Target, an HTH IS408-type domain-containing protein from bacteria: MATKRIAMRQLREILRLRLHAKLSMRQIKDSLRLSLGAIQKAVSKAEELDLHWDTIEQLDNTQLAAKIYPQADSVKSSTKVLPDWVEVYQELQI

Starting antibody Fv: VH: DVQLKQSGPGLVQPSQSLSITCTVSGFSLTSYSVHWVRQSPGKGLEWLGVILSEGTPSYNAAFISRLTISKDNSKSQVFFKMNSLQANDTGIYYCGRLELGDAMDYWGQGTSVTVSS VL: DIQMTQTTSSLSASLGDRVTISCRASQDIYNFLNWYQQKPDGTVKLLIYYASRLQSGVPSRFSGSGSGTDYSLTISNLEQEDIATYFCQQSFSASRTFGGGTKLEIK

Predicted structure:
Amino acid sequence: MATKRIAMRQLREILRLRLHAKLSMRQIKDSLRLSLGAIQKAVSKAEELDLHWDTIEQLDNTQLAAKIYPQADSVKSSTKVLPDWVEVYQELQI
Amino acid sequence: DVQLKQSGPGLVQPSQSLSITCTVSGFSLTSYSVHWVRQSPGKGLEWLGVILSEGTPSYNAAFISRLTISKDNSKSQVFFKMNSLQANDTGIYYCGRLELGDAMDYWGQGTSVTVSS
Amino acid sequence: DIQMTQTTSSLSASLGDRVTISCRASQDIYNFLNWYQQKPDGTVKLLIYYASRLQSGVPSRFSGSGSGTDYSLTISNLEQEDIATYFCQQSFSASRTFGGGTKLEIK
């Protein structure tokens, strides 16, 4: 399985475009040149958590990364999460 | 001013349904989600579910088989319905608005529900 | 689910005292910790969000602190109106869980 990294700046822009600017998933993909799976994972998690854009703006990178990618921290327990990068696992089963 | 006002029955027979209406004022249901919490003697405060601003409900897994949350944006009303009540469902049921810091910043007055055994 | 533990279920104090109520999470919750006050009549108010931020309209004698798994609510200069049950609540996960509550009484 391929691990894809996204920068925290990219994560925040995904969420801004979806939650604040109200773009479709396709529009976000075309704008940021990220996989649809990475975008869907971030957006789906934010919606599950009921995160509003105003809330996201108040969070530091550590808080936001932990909220959106909680499994990444447990997988890397021997290494501290860096503020600018998060590892994401993508696996789609049809 | 932000207010959430609750209505609904206080005494429920076993296996009956509970219906509570949360009527909101001072904010739009299209801008804020409304969450539901109950307090019972056996389990204290429990989060039950939410109706998101865009209209999708989400439920605590323990309640998903018997809980339905819906809303009417134009009437500023959120509807809570729980089926198959038993004695351990006795408690106080609250609706609340989610805001700052992922917190319920305004709560309804509570609906006291007694399920006779 | 993330367990929230308030080991003190009841606390007695005198007017003017400084009291501290503790809350522990079963895992790091990254300061996604809220404090609520439930009055004897059942009304509930938000006091503190993000572990330490004071909600608008809440007296400054209330403060929150902590990080990681360990959090506290402090009430300085205790007043009669502070008779209530205090609940911590984590909002880190979608399954928002509460502590068992700490009932504060005046001696």

The site is a largely helical surface of the target with adjoining loops. The antibody's heavy chain (HC) gathers around target Asp50, while its light chain (LC) lays aromatic side chains along the stretch from Thr55 to Lys67. Binder residues carry the prefix HC or LC, and numbering is sequential along each chain.

All structures and binding effects here are computed, and none comes from an experiment. Each mutant is compared with the parent sequence, meaning the best design up to that point.

What does LC S93R do in CDR-L3?

Prediction: Computed binding goes down sharply. LC Ser93 only grazes target Leu49, and the arginine mutant cannot be placed reliably on the target. So little contact is at stake that the long, charged replacement is the likelier problem.

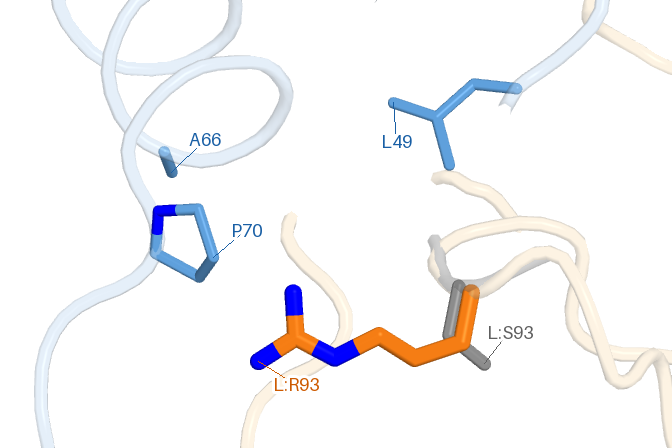
LC S93R near target Leu49, Ala66 and Pro70, with the old side chain in gray, the new one in orange and target residues in blue. Here and below, any dashes link polar atoms that lie close in one sampled model; some don't hold up in repeat predictions, and the text doesn't count them.

How does HC L98V + LC R53D fare?

Prediction: This mutant is expected to be a much weaker binder, and its pose is uncertain. In the parent sequence, HC Leu98 rests against target Asp50 and LC Arg53 hydrogen-bonds to target Gln58. Shortening the first or reversing the charge of the second could each be responsible.

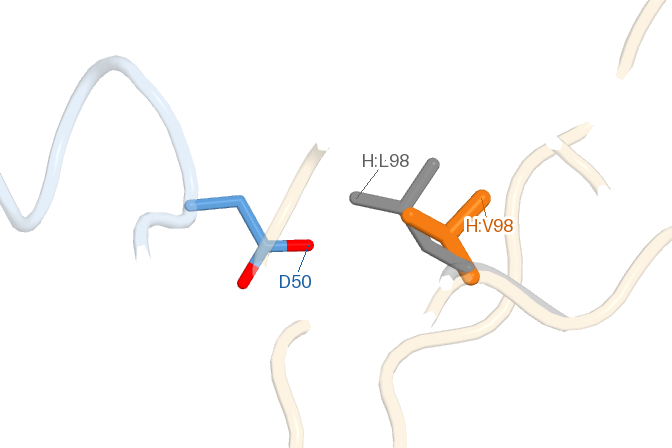
HC L98V beside target Asp50, with the mutant laid onto the earlier design's pose.

What happens with LC F92S?

Prediction: Predicted binding is greatly reduced, and no dependable pose emerges. LC Phe92 lies over target Ala66 and Lys67, and its backbone hydrogen-bonds to that lysine. Serine has the same backbone, so the missing ring is the probable cause.

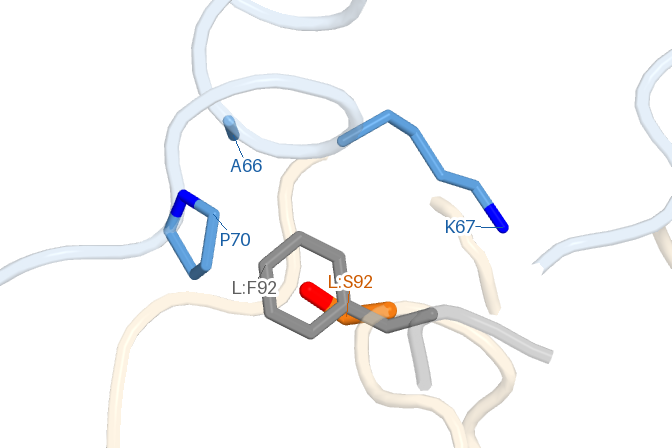
LC F92S with target Ala66, Lys67 and Pro70.

And LC Y30L + LC A94T?

Prediction: The pair is expected to reduce affinity. LC Tyr30 covers target Thr62 and Ala66 and makes a backbone hydrogen bond to Gln63, while LC Ala94 just brushes target Glu48 and Leu49. The tyrosine has more to lose, but the mutant's placement is uncertain and the two effects cannot be separated.

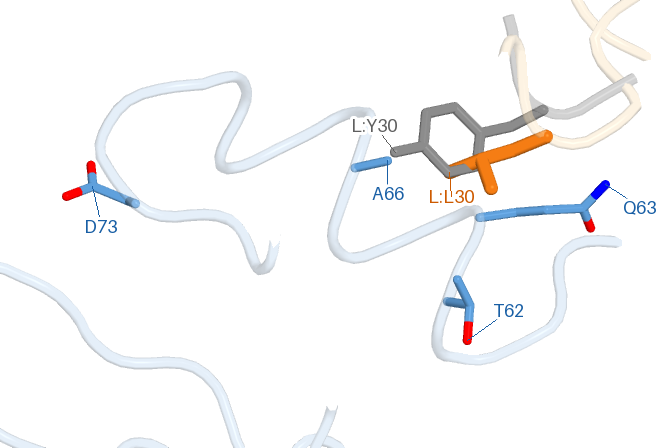
LC Y30L with target Thr62, Gln63, Ala66 and Asp73.

What is the effect of LC Y50F in CDR-L2?

Prediction: The mutant is predicted to bind more tightly and becomes the parent sequence. LC Phe50 sits against target Thr55, Gln58 and Leu59, just as the tyrosine does. The contacts alone do not explain the gain, though removing a hydroxyl with no hydrogen-bond partner on the target may make the ring easier to bury.

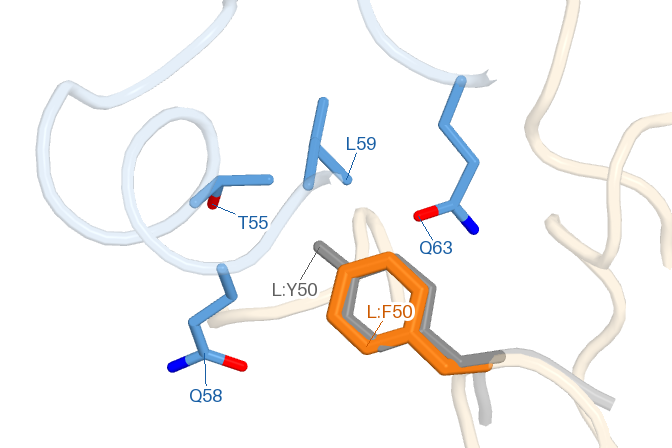
LC Y50F with target Thr55, Gln58, Leu59 and Gln63.

What does LC S93R do on this new background?

Prediction: Computed binding again falls steeply. This time there is a pose: LC Arg93 leans on target Pro70 where the serine skims Leu49, and LC Tyr30 gains a hydrogen bond to target Asp73. These contacts do not account for the loss, but arginine fares poorly here on both backgrounds.

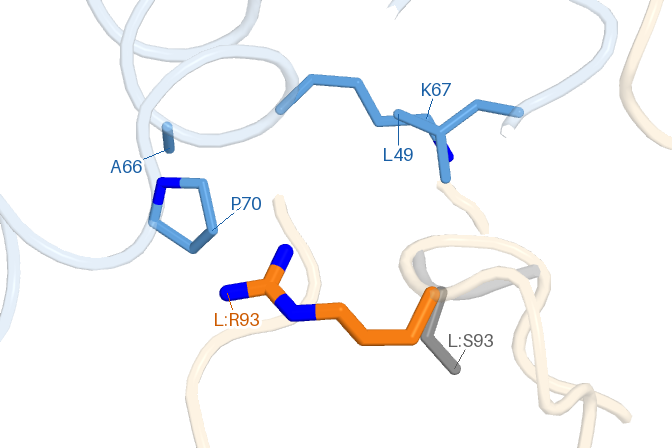
LC S93R with target Leu49, Ala66, Lys67 and Pro70.

How does HC L100S in CDR-H3 compare?

Prediction: Predicted binding is essentially unchanged, and the parent sequence stays. Like the leucine, HC Ser100 touches target Asp54, and it adds a backbone hydrogen bond to Thr55. A large hydrophobic side chain seems unnecessary at this polar edge.

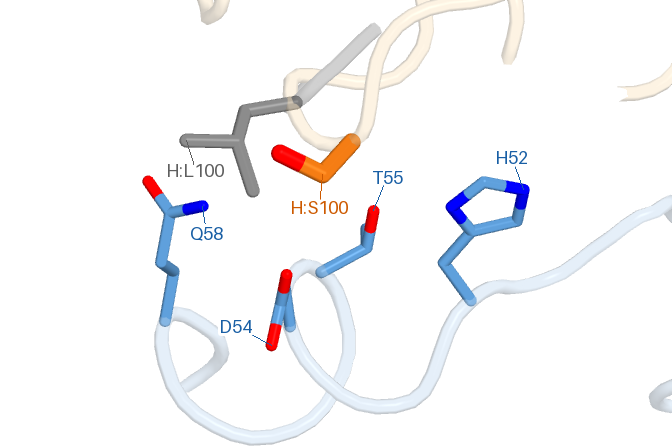
HC L100S with target His52, Asp54, Thr55 and Gln58.

What about its neighbor, with HC G101P?

Prediction: This mutant is predicted to bind more weakly. HC Gly101 hardly reaches target Thr55, whereas proline presses against it and forms a backbone hydrogen bond. HC Leu100 also meets Thr55, but LC Phe50 loses touch with target Gln58. The rigid proline may reshape the loop at the light chain's expense.

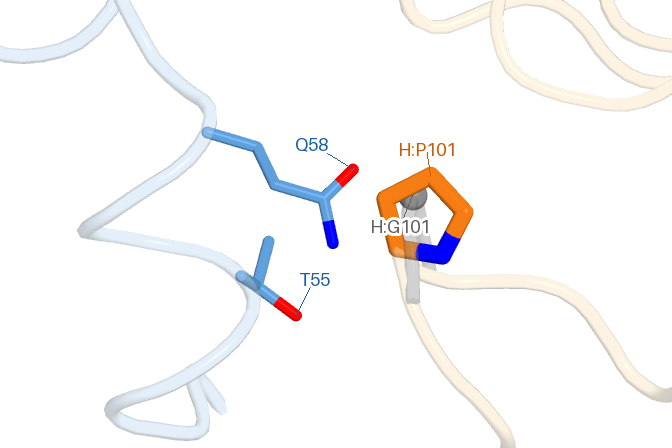
HC G101P with target Thr55 and Gln58.

What comes of HC L100E + LC F32Y?

Prediction: Computed binding drops a long way. HC Glu100 trades contact with target Asp54 for a hydrogen bond to Gln58. LC Tyr32 keeps the phenylalanine's contacts with target Leu59, Gln63 and Lys67 and adds a hydrogen bond to the Gln63 backbone. An acid near Asp54 or a buried hydroxyl might cost more than these bonds return, but neither mutation is tested alone.

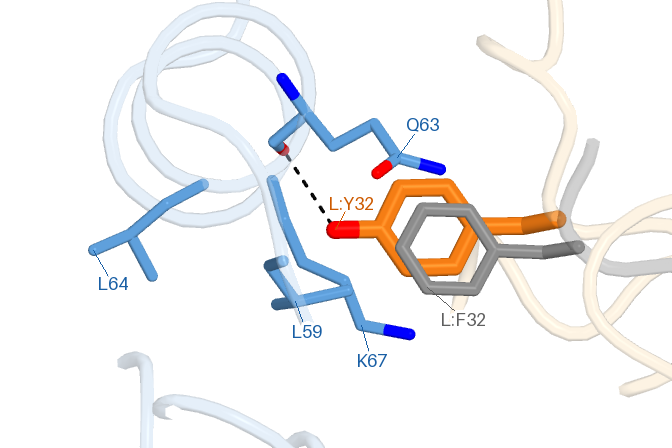
LC F32Y with target Leu59, Gln63, Leu64 and Lys67.

And LC F32Y + LC S91F?

Prediction: A far weaker binder is expected, with no trustworthy pose. LC Phe32 and the backbone of LC Ser91 both engage target Lys67, so enlarging both may crowd it. Both mutants carrying LC F32Y fare badly, which casts suspicion on it without isolating it.

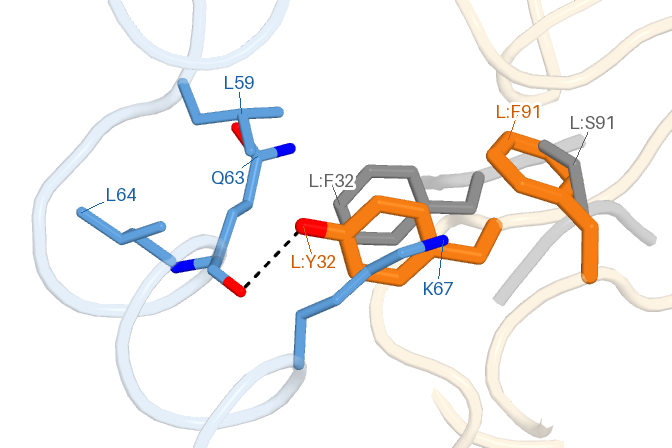
LC F32Y + LC S91F with target Leu59, Gln63, Leu64 and Lys67.

What does LC F92D do beside target Lys67?

Prediction: It is expected to reduce affinity greatly, and the complex cannot be modelled with confidence. Aspartate could in principle pair with the lysine, but it gives up the ring that covers Ala66 and Lys67. Together with the serine result, this suggests that nonpolar surface matters more here than complementary charge.

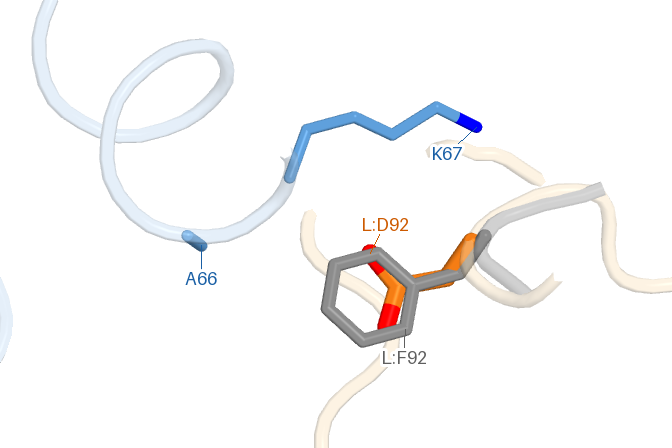
LC F92D with target Ala66 and Lys67, with the mutant laid onto the earlier design's pose.

How does LC Y30R + LC F50G fare?

Prediction: Predicted binding is severely reduced, and the mutant finds no reliable position. It loses the LC Tyr30 ring over target Thr62 and Ala66, and the LC Phe50 ring against target Gln58 and Leu59. A flexible cation and a glycine probably cannot replace that surface, though their shares of the loss are unknown.

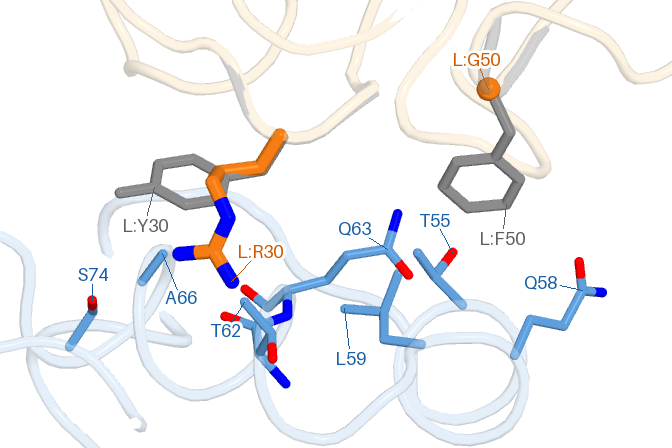
LC Y30R + LC F50G along target Thr55, Gln58, Leu59, Thr62, Gln63 and Ala66, with the mutant laid onto the earlier design's pose.

What happens with HC L52T + HC E99G?

Prediction: Predicted binding is improved, and both mutations enter the parent sequence. HC Leu52 rests on target Asp50, which the smaller threonine only skims. HC Glu99 has no steady contact in the outgoing parent, and the glycine lightly touches target Thr55. In the starting design that glutamate lies near target Asp54, so less repulsion may contribute, as may less crowding around Asp50.

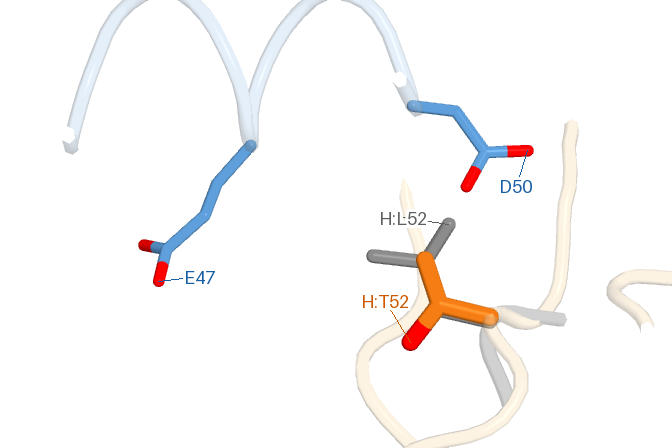
HC L52T with target Glu47 and Asp50.

What is the effect of HC D102S + LC F32M?

Prediction: Computed binding goes down. HC Asp102 forms a salt bridge with target Lys67, which serine exchanges for faint contact with Leu51 and Thr55. LC Met32 still meets target Leu59, Gln63 and Lys67. The lost charge pair is the more visible explanation, although methionine may also fit less well than the ring.

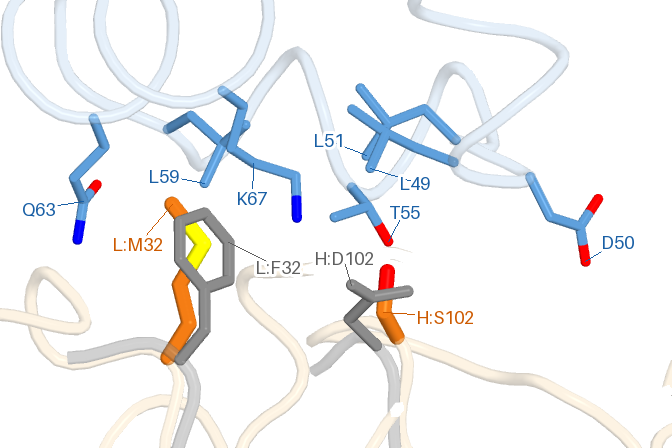
HC D102S + LC F32M with target Asp50, Leu51, Thr55, Leu59, Gln63 and Lys67.

What about HC L98D?

Prediction: The mutant is predicted to bind much more weakly. HC Leu98 now touches target Asp50 only lightly, and aspartate puts a second negative charge beside it. The hydrogen bonds from HC His35 to Asp50 and from LC Arg96 to the target Leu49 backbone both disappear, suggesting that repulsion unsettles the surrounding interface.

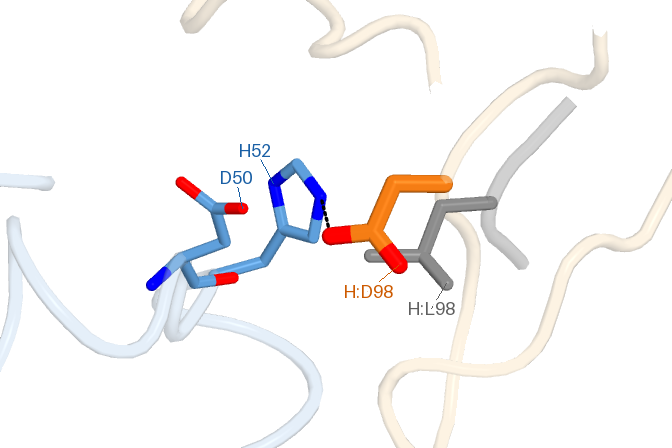
HC L98D with target Asp50 and His52.

How does LC Y30T compare?

Prediction: A weaker binder is expected. LC Thr30 retains the tyrosine's contacts with target Thr62 and Ala66 and the backbone hydrogen bond to Gln63, and it also rests against that glutamine. However, LC Phe50 loses target Gln58, and LC Phe92 no longer lies against target Lys67. The larger tyrosine may help seat the other rings.

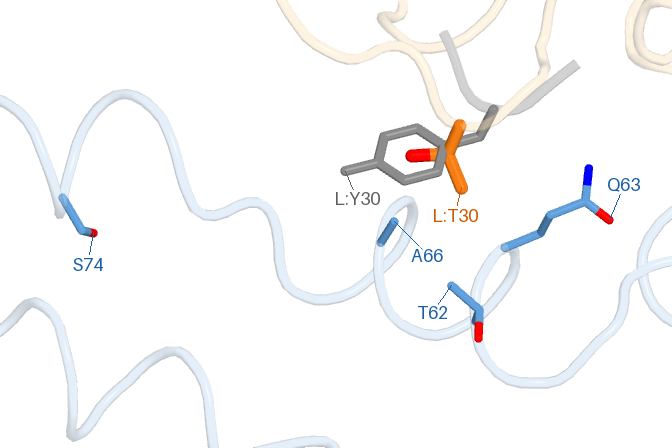
LC Y30T with target Thr62, Gln63, Ala66 and Ser74.

What does HC S33G do in CDR-H1?

Prediction: It is expected to enhance affinity and joins the parent sequence. Glycine gives up the serine's hydrogen bond to target Asp50, and the backbone bond from LC Phe92 to target Lys67 also goes. In return, HC Thr52 settles against target Asp50, HC Leu100 against His52 and LC Ala94 against Glu48. Removing the side chain may allow a closer fit that outweighs the lost bonds.

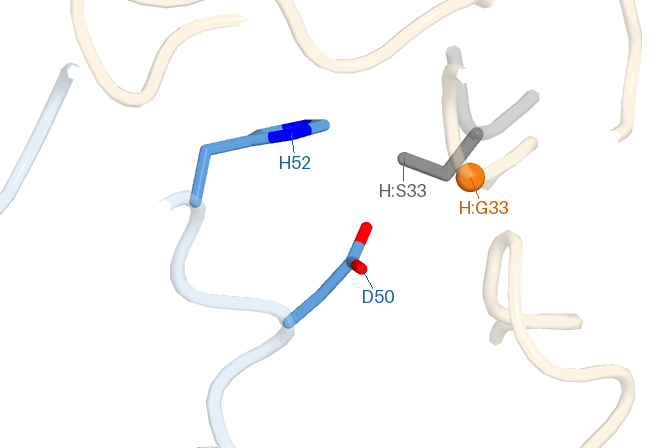
HC S33G with target Asp50 and His52.

What comes of the reversion HC T52L?

Prediction: Predicted binding is reduced, so threonine stays. Both residues contact target Asp50. With leucine, HC Tyr32 and the HC Leu98 backbone engage target His52, and LC Phe50 meets Thr55. But HC Glu54 loses its salt bridge to target Lys22, and HC Leu100 its backbone hydrogen bond to Gln58. The bulkier residue seems to shift the heavy chain away from these partners.

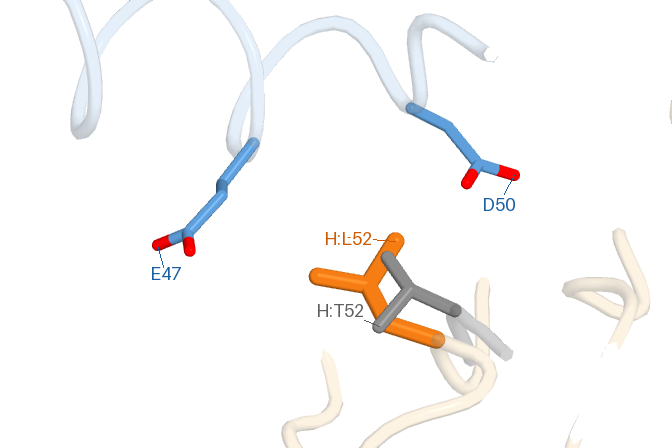
HC T52L with target Glu47 and Asp50.

Which design is best overall?

It carries HC S33G + HC L52T + HC E99G + LC Y50F. It is predicted to bind far more tightly than the starting design, and its interface is modelled with confidence.

Final sequence: VH: DVQLKQSGPGLVQPSQSLSITCTVSGFSLTSYGVHWVRQSPGKGLEWLGVITSEGTPSYNAAFISRLTISKDNSKSQVFFKMNSLQANDTGIYYCGRLGLGDAMDYWGQGTSVTVSS VL: DIQMTQTTSSLSASLGDRVTISCRASQDIYNFLNWYQQKPDGTVKLLIYFASRLQSGVPSRFSGSGSGTDYSLTISNLEQEDIATYFCQQSFSASRTFGGGTKLEIK

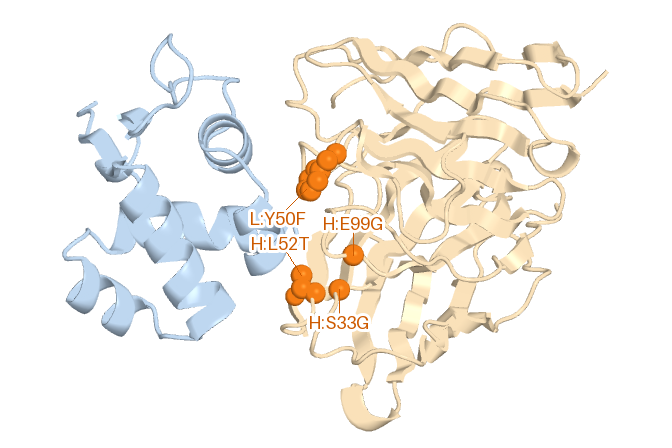
The whole final complex, with the target in pale blue, the binder in pale orange and the side chains that differ from the start as orange spheres.

What does this target want from a binder?

Along the surface from target Gln58 to Lys67, the predictions favor aromatic cover: tyrosine at LC 30 and phenylalanine at LC 32, 50 and 92, though position 32 is only varied alongside other mutations. Polar contacts frame these rings. Target Lys67 pairs with HC Asp102 and the LC Ser91 backbone, Gln58 with LC Arg53, the Leu49 backbone with LC Arg96, and Lys22 with HC Glu54.

Around target Asp50, the predictions favor compact, uncharged neighbors: glycine at HC 33 and threonine at HC 52, with HC His35 supplying a hydrogen bond and HC Leu98 nonpolar contact. HC 100 accepts leucine or serine.

They disfavor an acid at HC 98 and, less certainly, acids near target Asp54, as well as proline at HC 101, arginine at LC 93, and small polar replacements for the rings at LC 30 and 92. An added hydrogen bond is a poor guide on its own, since the modelled fit of the whole interface appears to matter more.